How can a nanobody grip a surface that mixes greasy strands, aromatic helices and scattered charges? That is the challenge at this site on the ribosomal silencing factor RsfS from an unclassified Candidatus Melainabacteria, where a binder must cover nonpolar groups without stranding polar ones. All structures and outcomes here are computed predictions, and real binding may differ.

Target: MGLNDLDFAFIAANAANEKKGENILLLDVSKLTVISDYFLIVTAKSIPQIEAISKHIEETLLKLNYKMISKEGFVGSNWIVLDFGNLIVHIMSEKERNYYKLERFWSNGIIIDKKKWEKAS

Starting nanobody: EVQLQASGGGLVQPGGSLRLSCAASGITISSYAMSWYRQAPGKQREVVATIFLNGDTYYQDSVEGRFTISRDMAKNTVYLQMNSLKPEDTAVYFCNAKDIILLKANYWGQGTQVTVSS

Predicted structure:
Amino acid sequence: MGLNDLDFAFIAANAANEKKGENILLLDVSKLTVISDYFLIVTAKSIPQIEAISKHIEETLLKLNYKMISKEGFVGSNWIVLDFGNLIVHIMSEKERNYYKLERFWSNGIIIDKKKWEKAS
Amino acid sequence: EVQLQASGGGLVQPGGSLRLSCAASGITISSYAMSWYRQAPGKQREVVATIFLNGDTYYQDSVEGRFTISRDMAKNTVYLQMNSLKPEDTAVYFCNAKDIILLKANYWGQGTQVTVSS
Repeated sequence: MGLNDLDFAFIAANAANEKKGENILLLDVSKLTVISDYFLIVTAKSIPQIEAISKHIEETLLKLNYKMISKEGFVGSNWIVLDFGNLIVHIMSEKERNYYKLERFWSNGIIIDKKKWEKAS
Repeated sequence: EVQLQASGGGLVQPGGSLRLSCAASGITISSYAMSWYRQAPGKQREVVATIFLNGDTYYQDSVEGRFTISRDMAKNTVYLQMNSLKPEDTAVYFCNAKDIILLKANYWGQGTQVTVSS
């Protein structure tokens, strides 16, 4: 399979979109940090939706043999992180998203426009 | 071992000032979102102020303009300067360090009591 990490990031963003994730932001941070190459940040309206988005992304990427290293979330938290190595996915409630504003920490990263990652339907 | 040592609480009259300190060991504070929380009797713990990795700050509406969070990287210490204190600020104050990149860590310090009464 000739898929690279950017391809998997696009697939993850589309999987989030399929589960009605909001304010979906994909960032190329490969020139800013060694932690990862891509950050995907997604807003969800409820805890069940956070879980649905998380599960859908995980299952979609598993079918393509893209290995998940870890899944993190705090007890009672409206925030899940999926770590795929070169792709980190944050799925957050609106409250957590607005408080932490993670995109501000990566403001020198390259925003990958929705037009580039969104599948035509 | 990670430790967050909070200090600087006490009894103060309304309108007075206090400075809380949170000395960290076992972590580098610039790698974490560093926060002060407070908990009044019978109430849930609530965030008061946060200083983020890049130095940006956040304040709860009720304390904005009166409280200032800051940090000293050389001392690995976070501060909360509390001015114009009101009885409603009475609470136990806690220091917190949270990994907001991977969510692998969330550390809490021991509380320090702040009491504002005449």

Numbering runs sequentially along each chain, with no antibody scheme. Each step mutates the reference, meaning the best binder so far.

Problem 1. Binder I100, in CDR3, sits among target W79, Y100, L102 and F105. Characterise the effect of I100L on binding.

Solution. Strongly unfavourable: predicted binding suffers, and no reliable complex emerges. Leucine matches isoleucine in size but branches farther from the backbone, so this pocket probably selects for shape as well as greasiness.

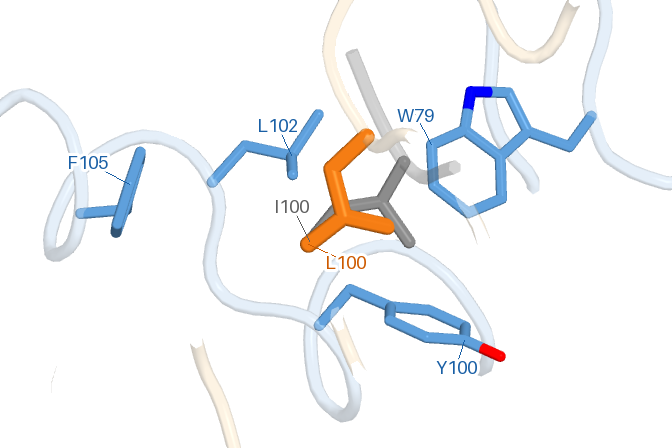
I100L, with the old side chain gray, the new one orange, and target W79, Y100, L102 and F105 blue. The close-ups each come from a single predicted structure, whose polar contacts are dashed; the text goes by what most predictions agree on, which may be fewer bonds.

Problem 2. Binder N54 and Y58, in CDR2, touch target F105 and Y99 respectively, while binder I100 occupies the aromatic pocket. Rate N54W+Y58L+I100M: helps, hurts, or neutral?

Solution. It is predicted to hurt badly, leaving the binder's placement uncertain. Losing the isoleucine is a plausible cause, but the mutations cannot be judged separately.

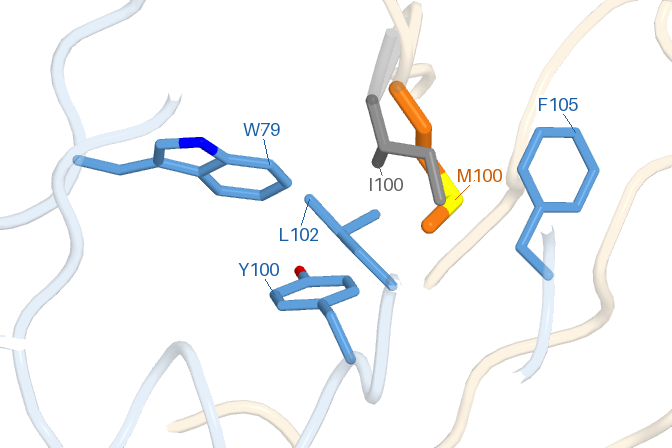
I100M among target W79, Y100, L102 and F105.

Problem 3. Binder L102, in CDR3, rests on target I88. The budget covers only variants that improve binding. Does L102I qualify?

Solution. It doesn't; expected binding falls sharply. The contact with target I88 survives, but binder I101 loses target F39, and binder K104 loses its hydrogen bond to target S70 and salt bridge to target E72. Branching next to the backbone may displace the loop.

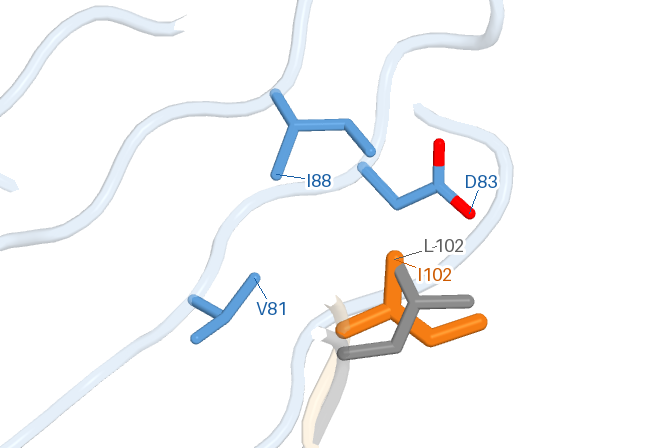
L102I beside target V81, D83 and I88.

Problem 4. Binder Y58 lies against target Y99. With Y58V, would the complex be more or less stable?

Solution. About equally stable, by prediction, so the reference stays. Valine still reaches target Y99, suggesting that this contact does not need a second ring.

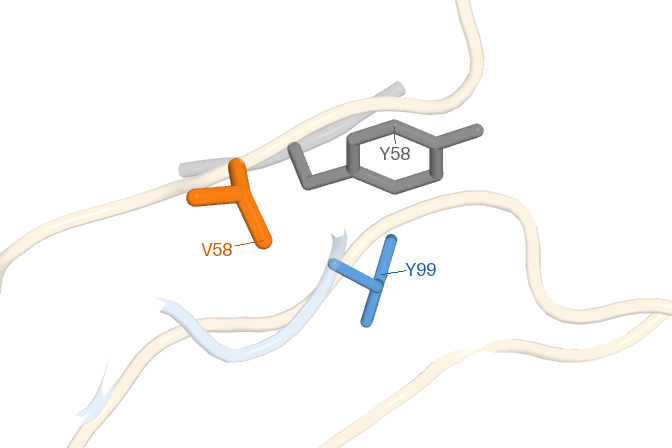
Y58V beside target Y99.

Problem 5. Evaluate L102R, which puts a charge where the binder's leucine meets target I88.

Solution. It probably matches the reference and is not kept. Arginine still touches target I88, adding a salt bridge to target D83 and a hydrogen bond to the backbone of target I35. The cost of stripping water from the charges may cancel these gains.

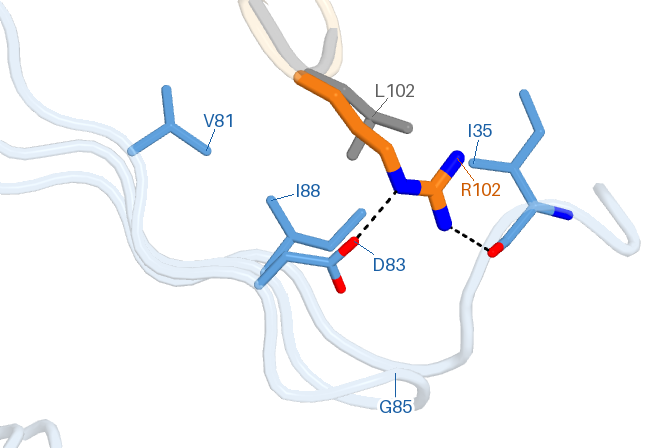
L102R near target I35, D83 and I88.

Problem 6. Characterise the effect of I100F, which offers a ring in place of the isoleucine touching target W79, Y100, L102 and F105.

Solution. Very unfavourable: modelled binding suffers, with no dependable docking arrangement. Aromatic neighbours can welcome a ring, but phenylalanine is probably the wrong shape for this space.

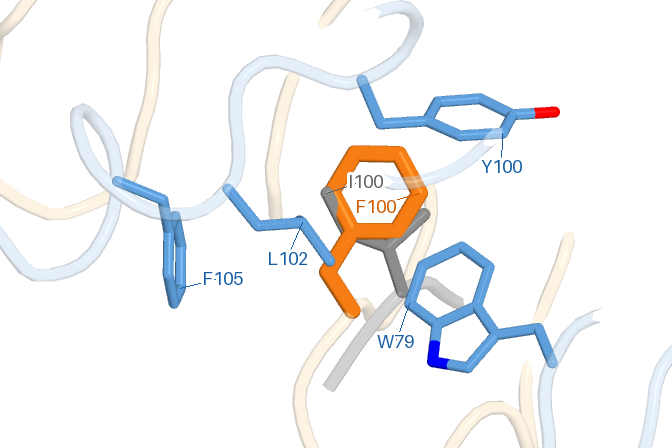
I100F with target W79, Y100, L102 and F105.

Problem 7. Binder N54 leans on F105 in a target helix. Does N54D help, hurt, or make no difference?

Solution. It helps in the prediction and enters the reference. Aspartate keeps the same contact, so packing does not explain the gain. Its negative charge may complement nearby target R104.

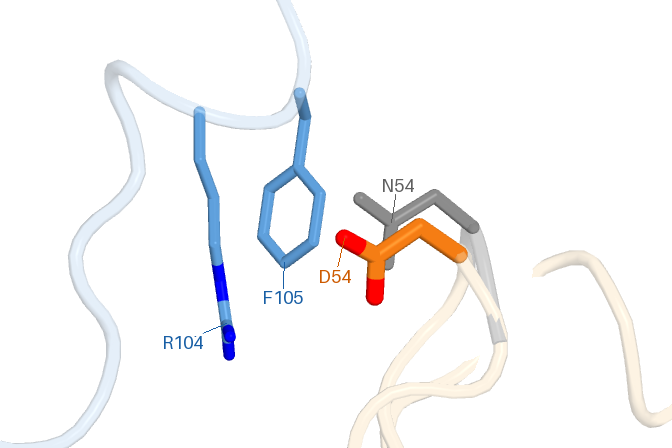
N54D beside target R104 and F105.

Problem 8. Binder L53, in CDR2, only grazes target F105. Does L53A merit a budget reserved for better binders?

Solution. It doesn't; predicted binding drops steeply. Alanine makes no lasting contact, and binder F52 loses target Y99, although binder T50 gains a backbone hydrogen bond to that tyrosine and binder Y58 reaches target K101. A larger side chain at position 53 may help hold CDR2 in place.

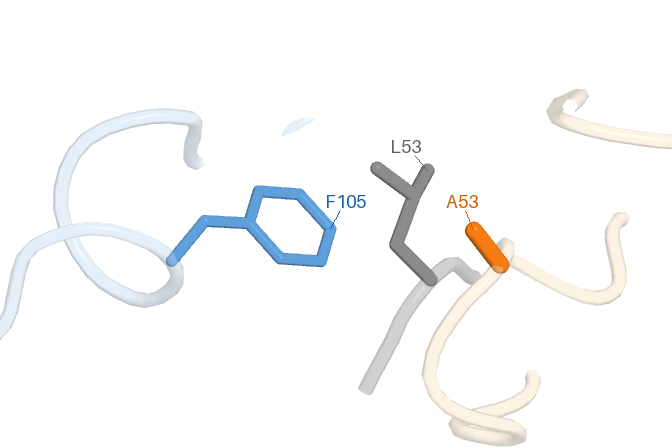
L53A near target F105.

Problem 9. Y58S removes the binder ring lying on target Y99. Would the complex gain or lose stability?

Solution. Its computed stability is about the same, and tyrosine stays. Serine touches target Y99 and adds backbone-mediated hydrogen bonds with it, and binder T50 gains one too. These may merely replace bonds to water.

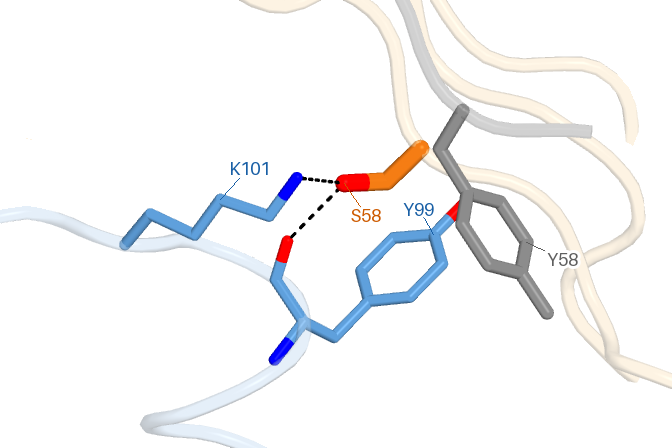
Y58S with target Y99 and K101.

Problem 10. Binder T50, in CDR2, touches and hydrogen bonds to target Y99; binder L53 brushes target F105; binder N106, in CDR3, has no regular partner. Evaluate T50G+L53M+N106D against the reference.

Solution. It probably outperforms the reference, and all three mutations carry forward. Glycine hardly reaches target Y99, methionine settles against target F105, and aspartate makes no steady contact. Binder S35 now hydrogen bonds to target Y99, and binder A33 meets target Y100. Removing threonine may let these CDR1 residues approach, though no single mutation can take the credit.

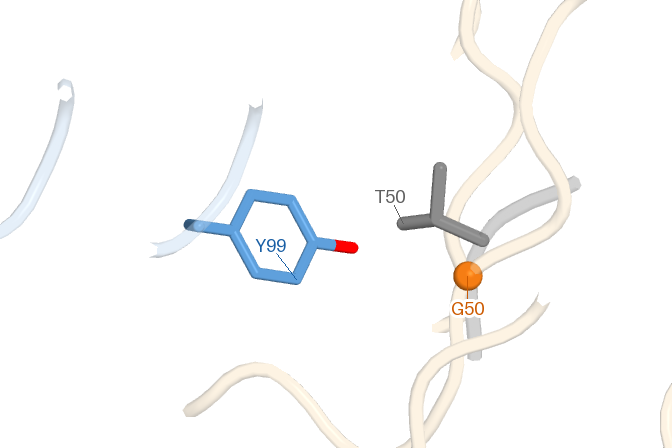
T50G beside target Y99.

Problem 11. Binder Y58 still contacts target Y99. Characterise the effect of Y58D.

Solution. Neutral: expected binding is essentially unaltered, and the reference stands. Aspartate retains the contact, while binder A49 and G50 gain backbone hydrogen bonds to target Y99. Position 58 seems to tolerate quite different chemistries.

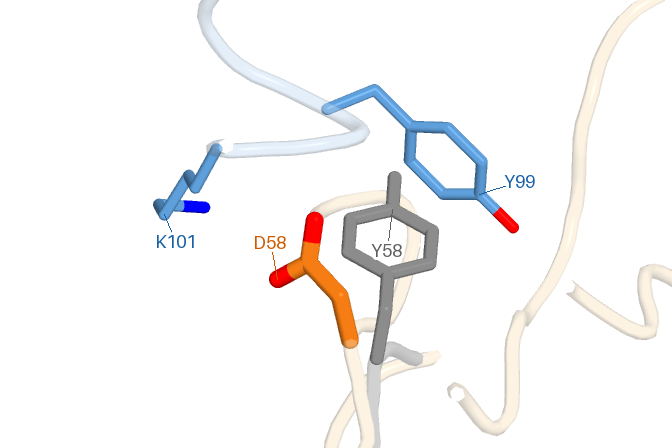
Y58D with target Y99 and K101.

Problem 12. Binder G50 skims target Y99, and binder K98, in CDR3, rests on target Y100. Binder D54 touches target F105 and by now forms a salt bridge with target R104. Rate G50Y+D54S+K98Y: helps, hurts, or neutral?

Solution. It hurts severely in the model, which finds no convincing complex. Serine gives up the charge pairing, and two added rings may crowd the target's tyrosines, but their separate effects are unknown.

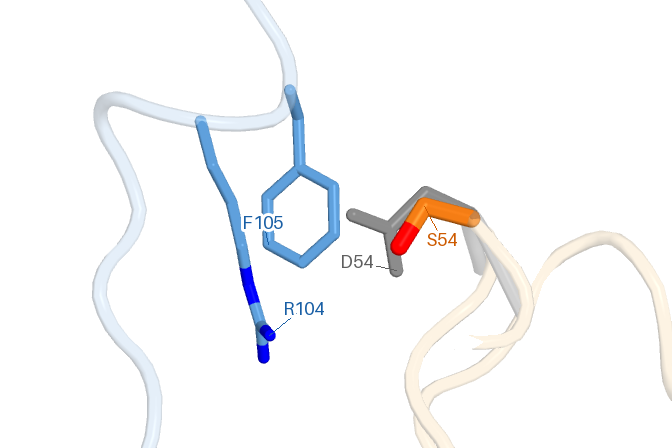
D54S, with the variant overlaid on the reference pose, beside target R104 and F105.

Problem 13. Binder D54 engages target R104 and F105, binder I100 fills the aromatic pocket, and binder L102 touches target I35 and I88. If only improvements are funded, does D54N+I100L+L102F qualify?

Solution. It doesn't; computed binding is far weaker. Asparagine keeps target F105 but loses the salt bridge, leucine retains the pocket contacts, and phenylalanine adds target D83. Meanwhile binder I101 loses target F39, and binder L103 loses target E72. The set reverses a gain and repeats a damaging mutation, so phenylalanine need not be responsible.

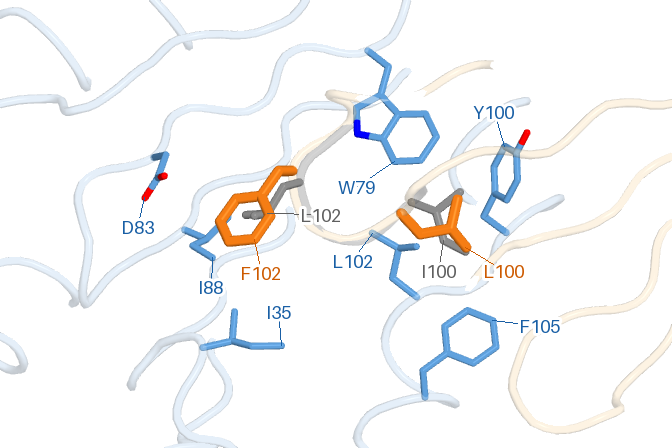
I100L+L102F among target I35, W79, D83, I88, Y100, L102 and F105.

Problem 14. Binder I101, in CDR3, nestles against target I35, F39 and W106, with a backbone hydrogen bond to target H90. Would I101K make the complex more or less stable?

Solution. Much less stable, according to the prediction, and without a trustworthy binding geometry. Lysine probably brings an unpaired charge into a nonpolar hollow.

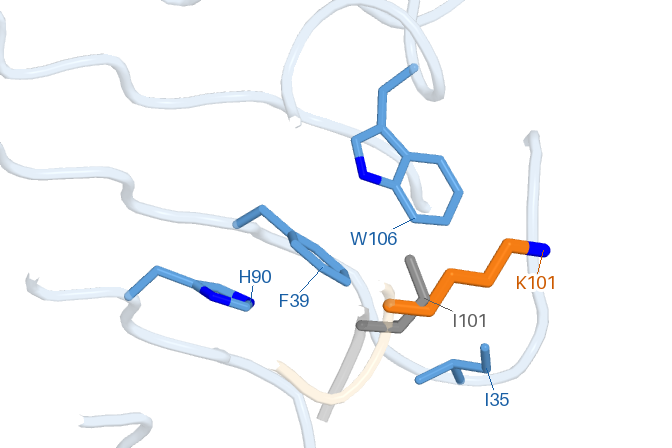
I101K, overlaid on the reference pose, with target I35, F39, H90 and W106.

Problem 15. Evaluate I101G, which deletes the binder side chain touching target I35, F39 and W106.

Solution. It probably falls far short of the reference, and the binder cannot be placed reliably. Glycine could still form the backbone hydrogen bond, but would leave the hollow empty and loosen the loop. Together with the lysine result, this suggests a need for nonpolar bulk.

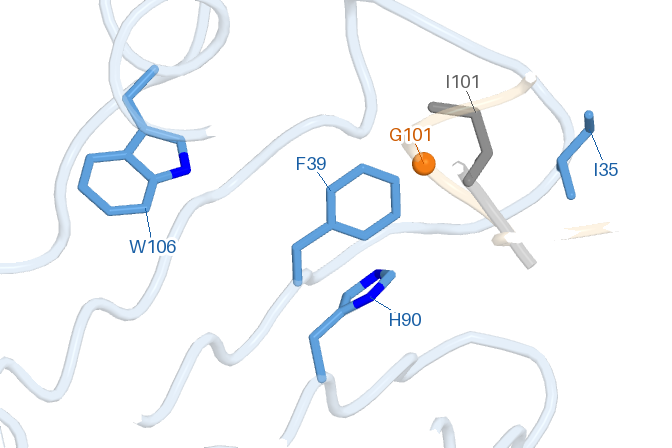
I101G with target I35, F39, H90 and W106.

Problem 16. Binder D99, in CDR3, has no persistent contact with the target. Characterise the effect of D99E.

Solution. Favourable: predicted binding improves, and the mutation is kept. Glutamate has no steady target partner either, so the contacts do not explain the gain. An indirect effect on loop shape is possible.

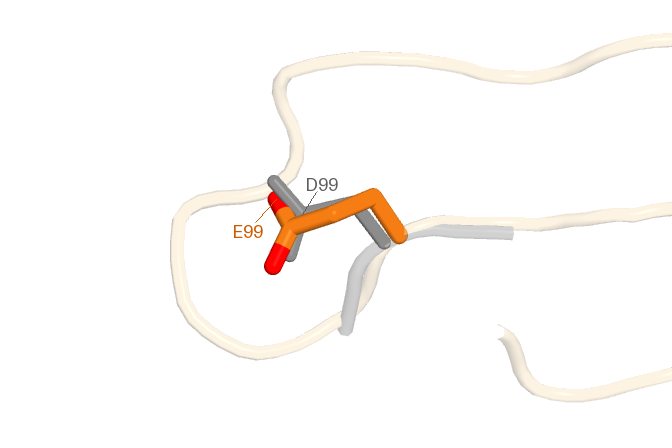
D99E, with no target residue close enough to draw.

Problem 17. Binder F52, in CDR2, spans target Y99, Y100, R104 and F105. Binder I100 sits in the aromatic pocket, and binder L102 meets target I35 and I88. Is F52V+I100R+L102F helpful, harmful, or neutral?

Solution. It is predicted to be very harmful, yielding no credible bound structure. Shrinking a central aromatic residue and burying a charge are both plausible causes, though neither is isolated.

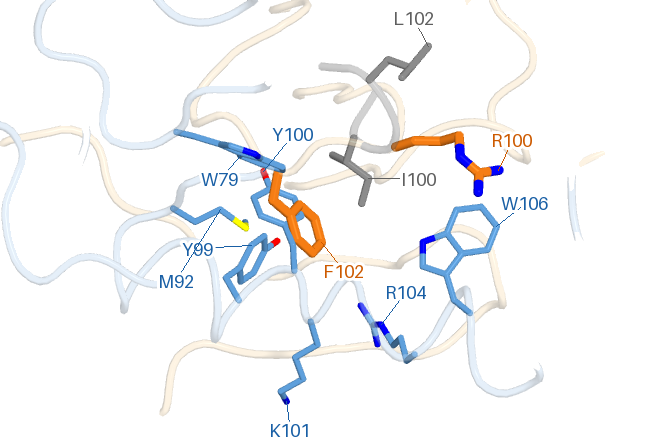
I100R+L102F, overlaid on the reference pose, near target W79, Y99, Y100 and W106.

The best design comes from step 16 and carries T50G+L53M+N54D+D99E+N106D. It has a confidently modelled interface and is predicted to bind far better than the start.

Final nanobody: EVQLQASGGGLVQPGGSLRLSCAASGITISSYAMSWYRQAPGKQREVVAGIFMDGDTYYQDSVEGRFTISRDMAKNTVYLQMNSLKPEDTAVYFCNAKEIILLKADYWGQGTQVTVSS

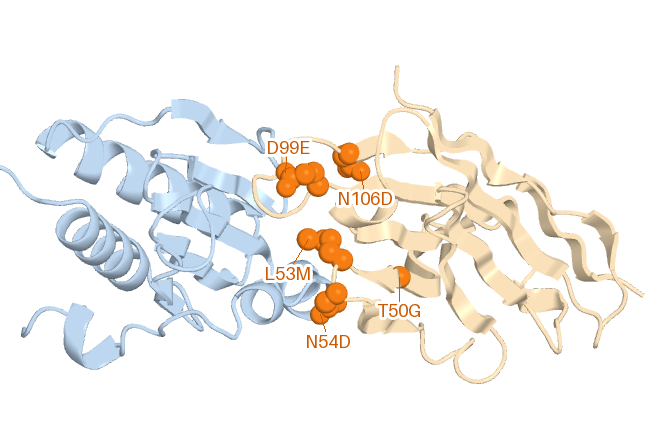
The final complex, with the target pale blue, the binder pale orange, and side chains that differ from the start as orange spheres.

The predictions favour a closely fitted, nonpolar CDR3. Binder I100 suits the pocket of target W79, Y100, L102 and F105, while binder I101 covers target I35, F39 and W106. Binder position 102 accepts leucine or arginine against target I88. Binder L103 lies on target W79 and V81, and binder K104 pairs with target E72, though neither is tested by mutation.

In CDR2, the favoured design keeps F52 against the target's helical aromatics, a long nonpolar residue at 53 beside target F105, and aspartates at 54 and 56 facing target R104. Binder G50, M53 and D106 are supported only as a group, whereas binder E99 helps as a single change. Position 58 accepts valine, serine or aspartate without benefit.

The predictions argue against leucine or phenylalanine at binder position 100, lysine or glycine at 101, isoleucine at 102 and alanine at 53. At this site, preserving nonpolar fit appears to matter more than adding hydrogen bonds.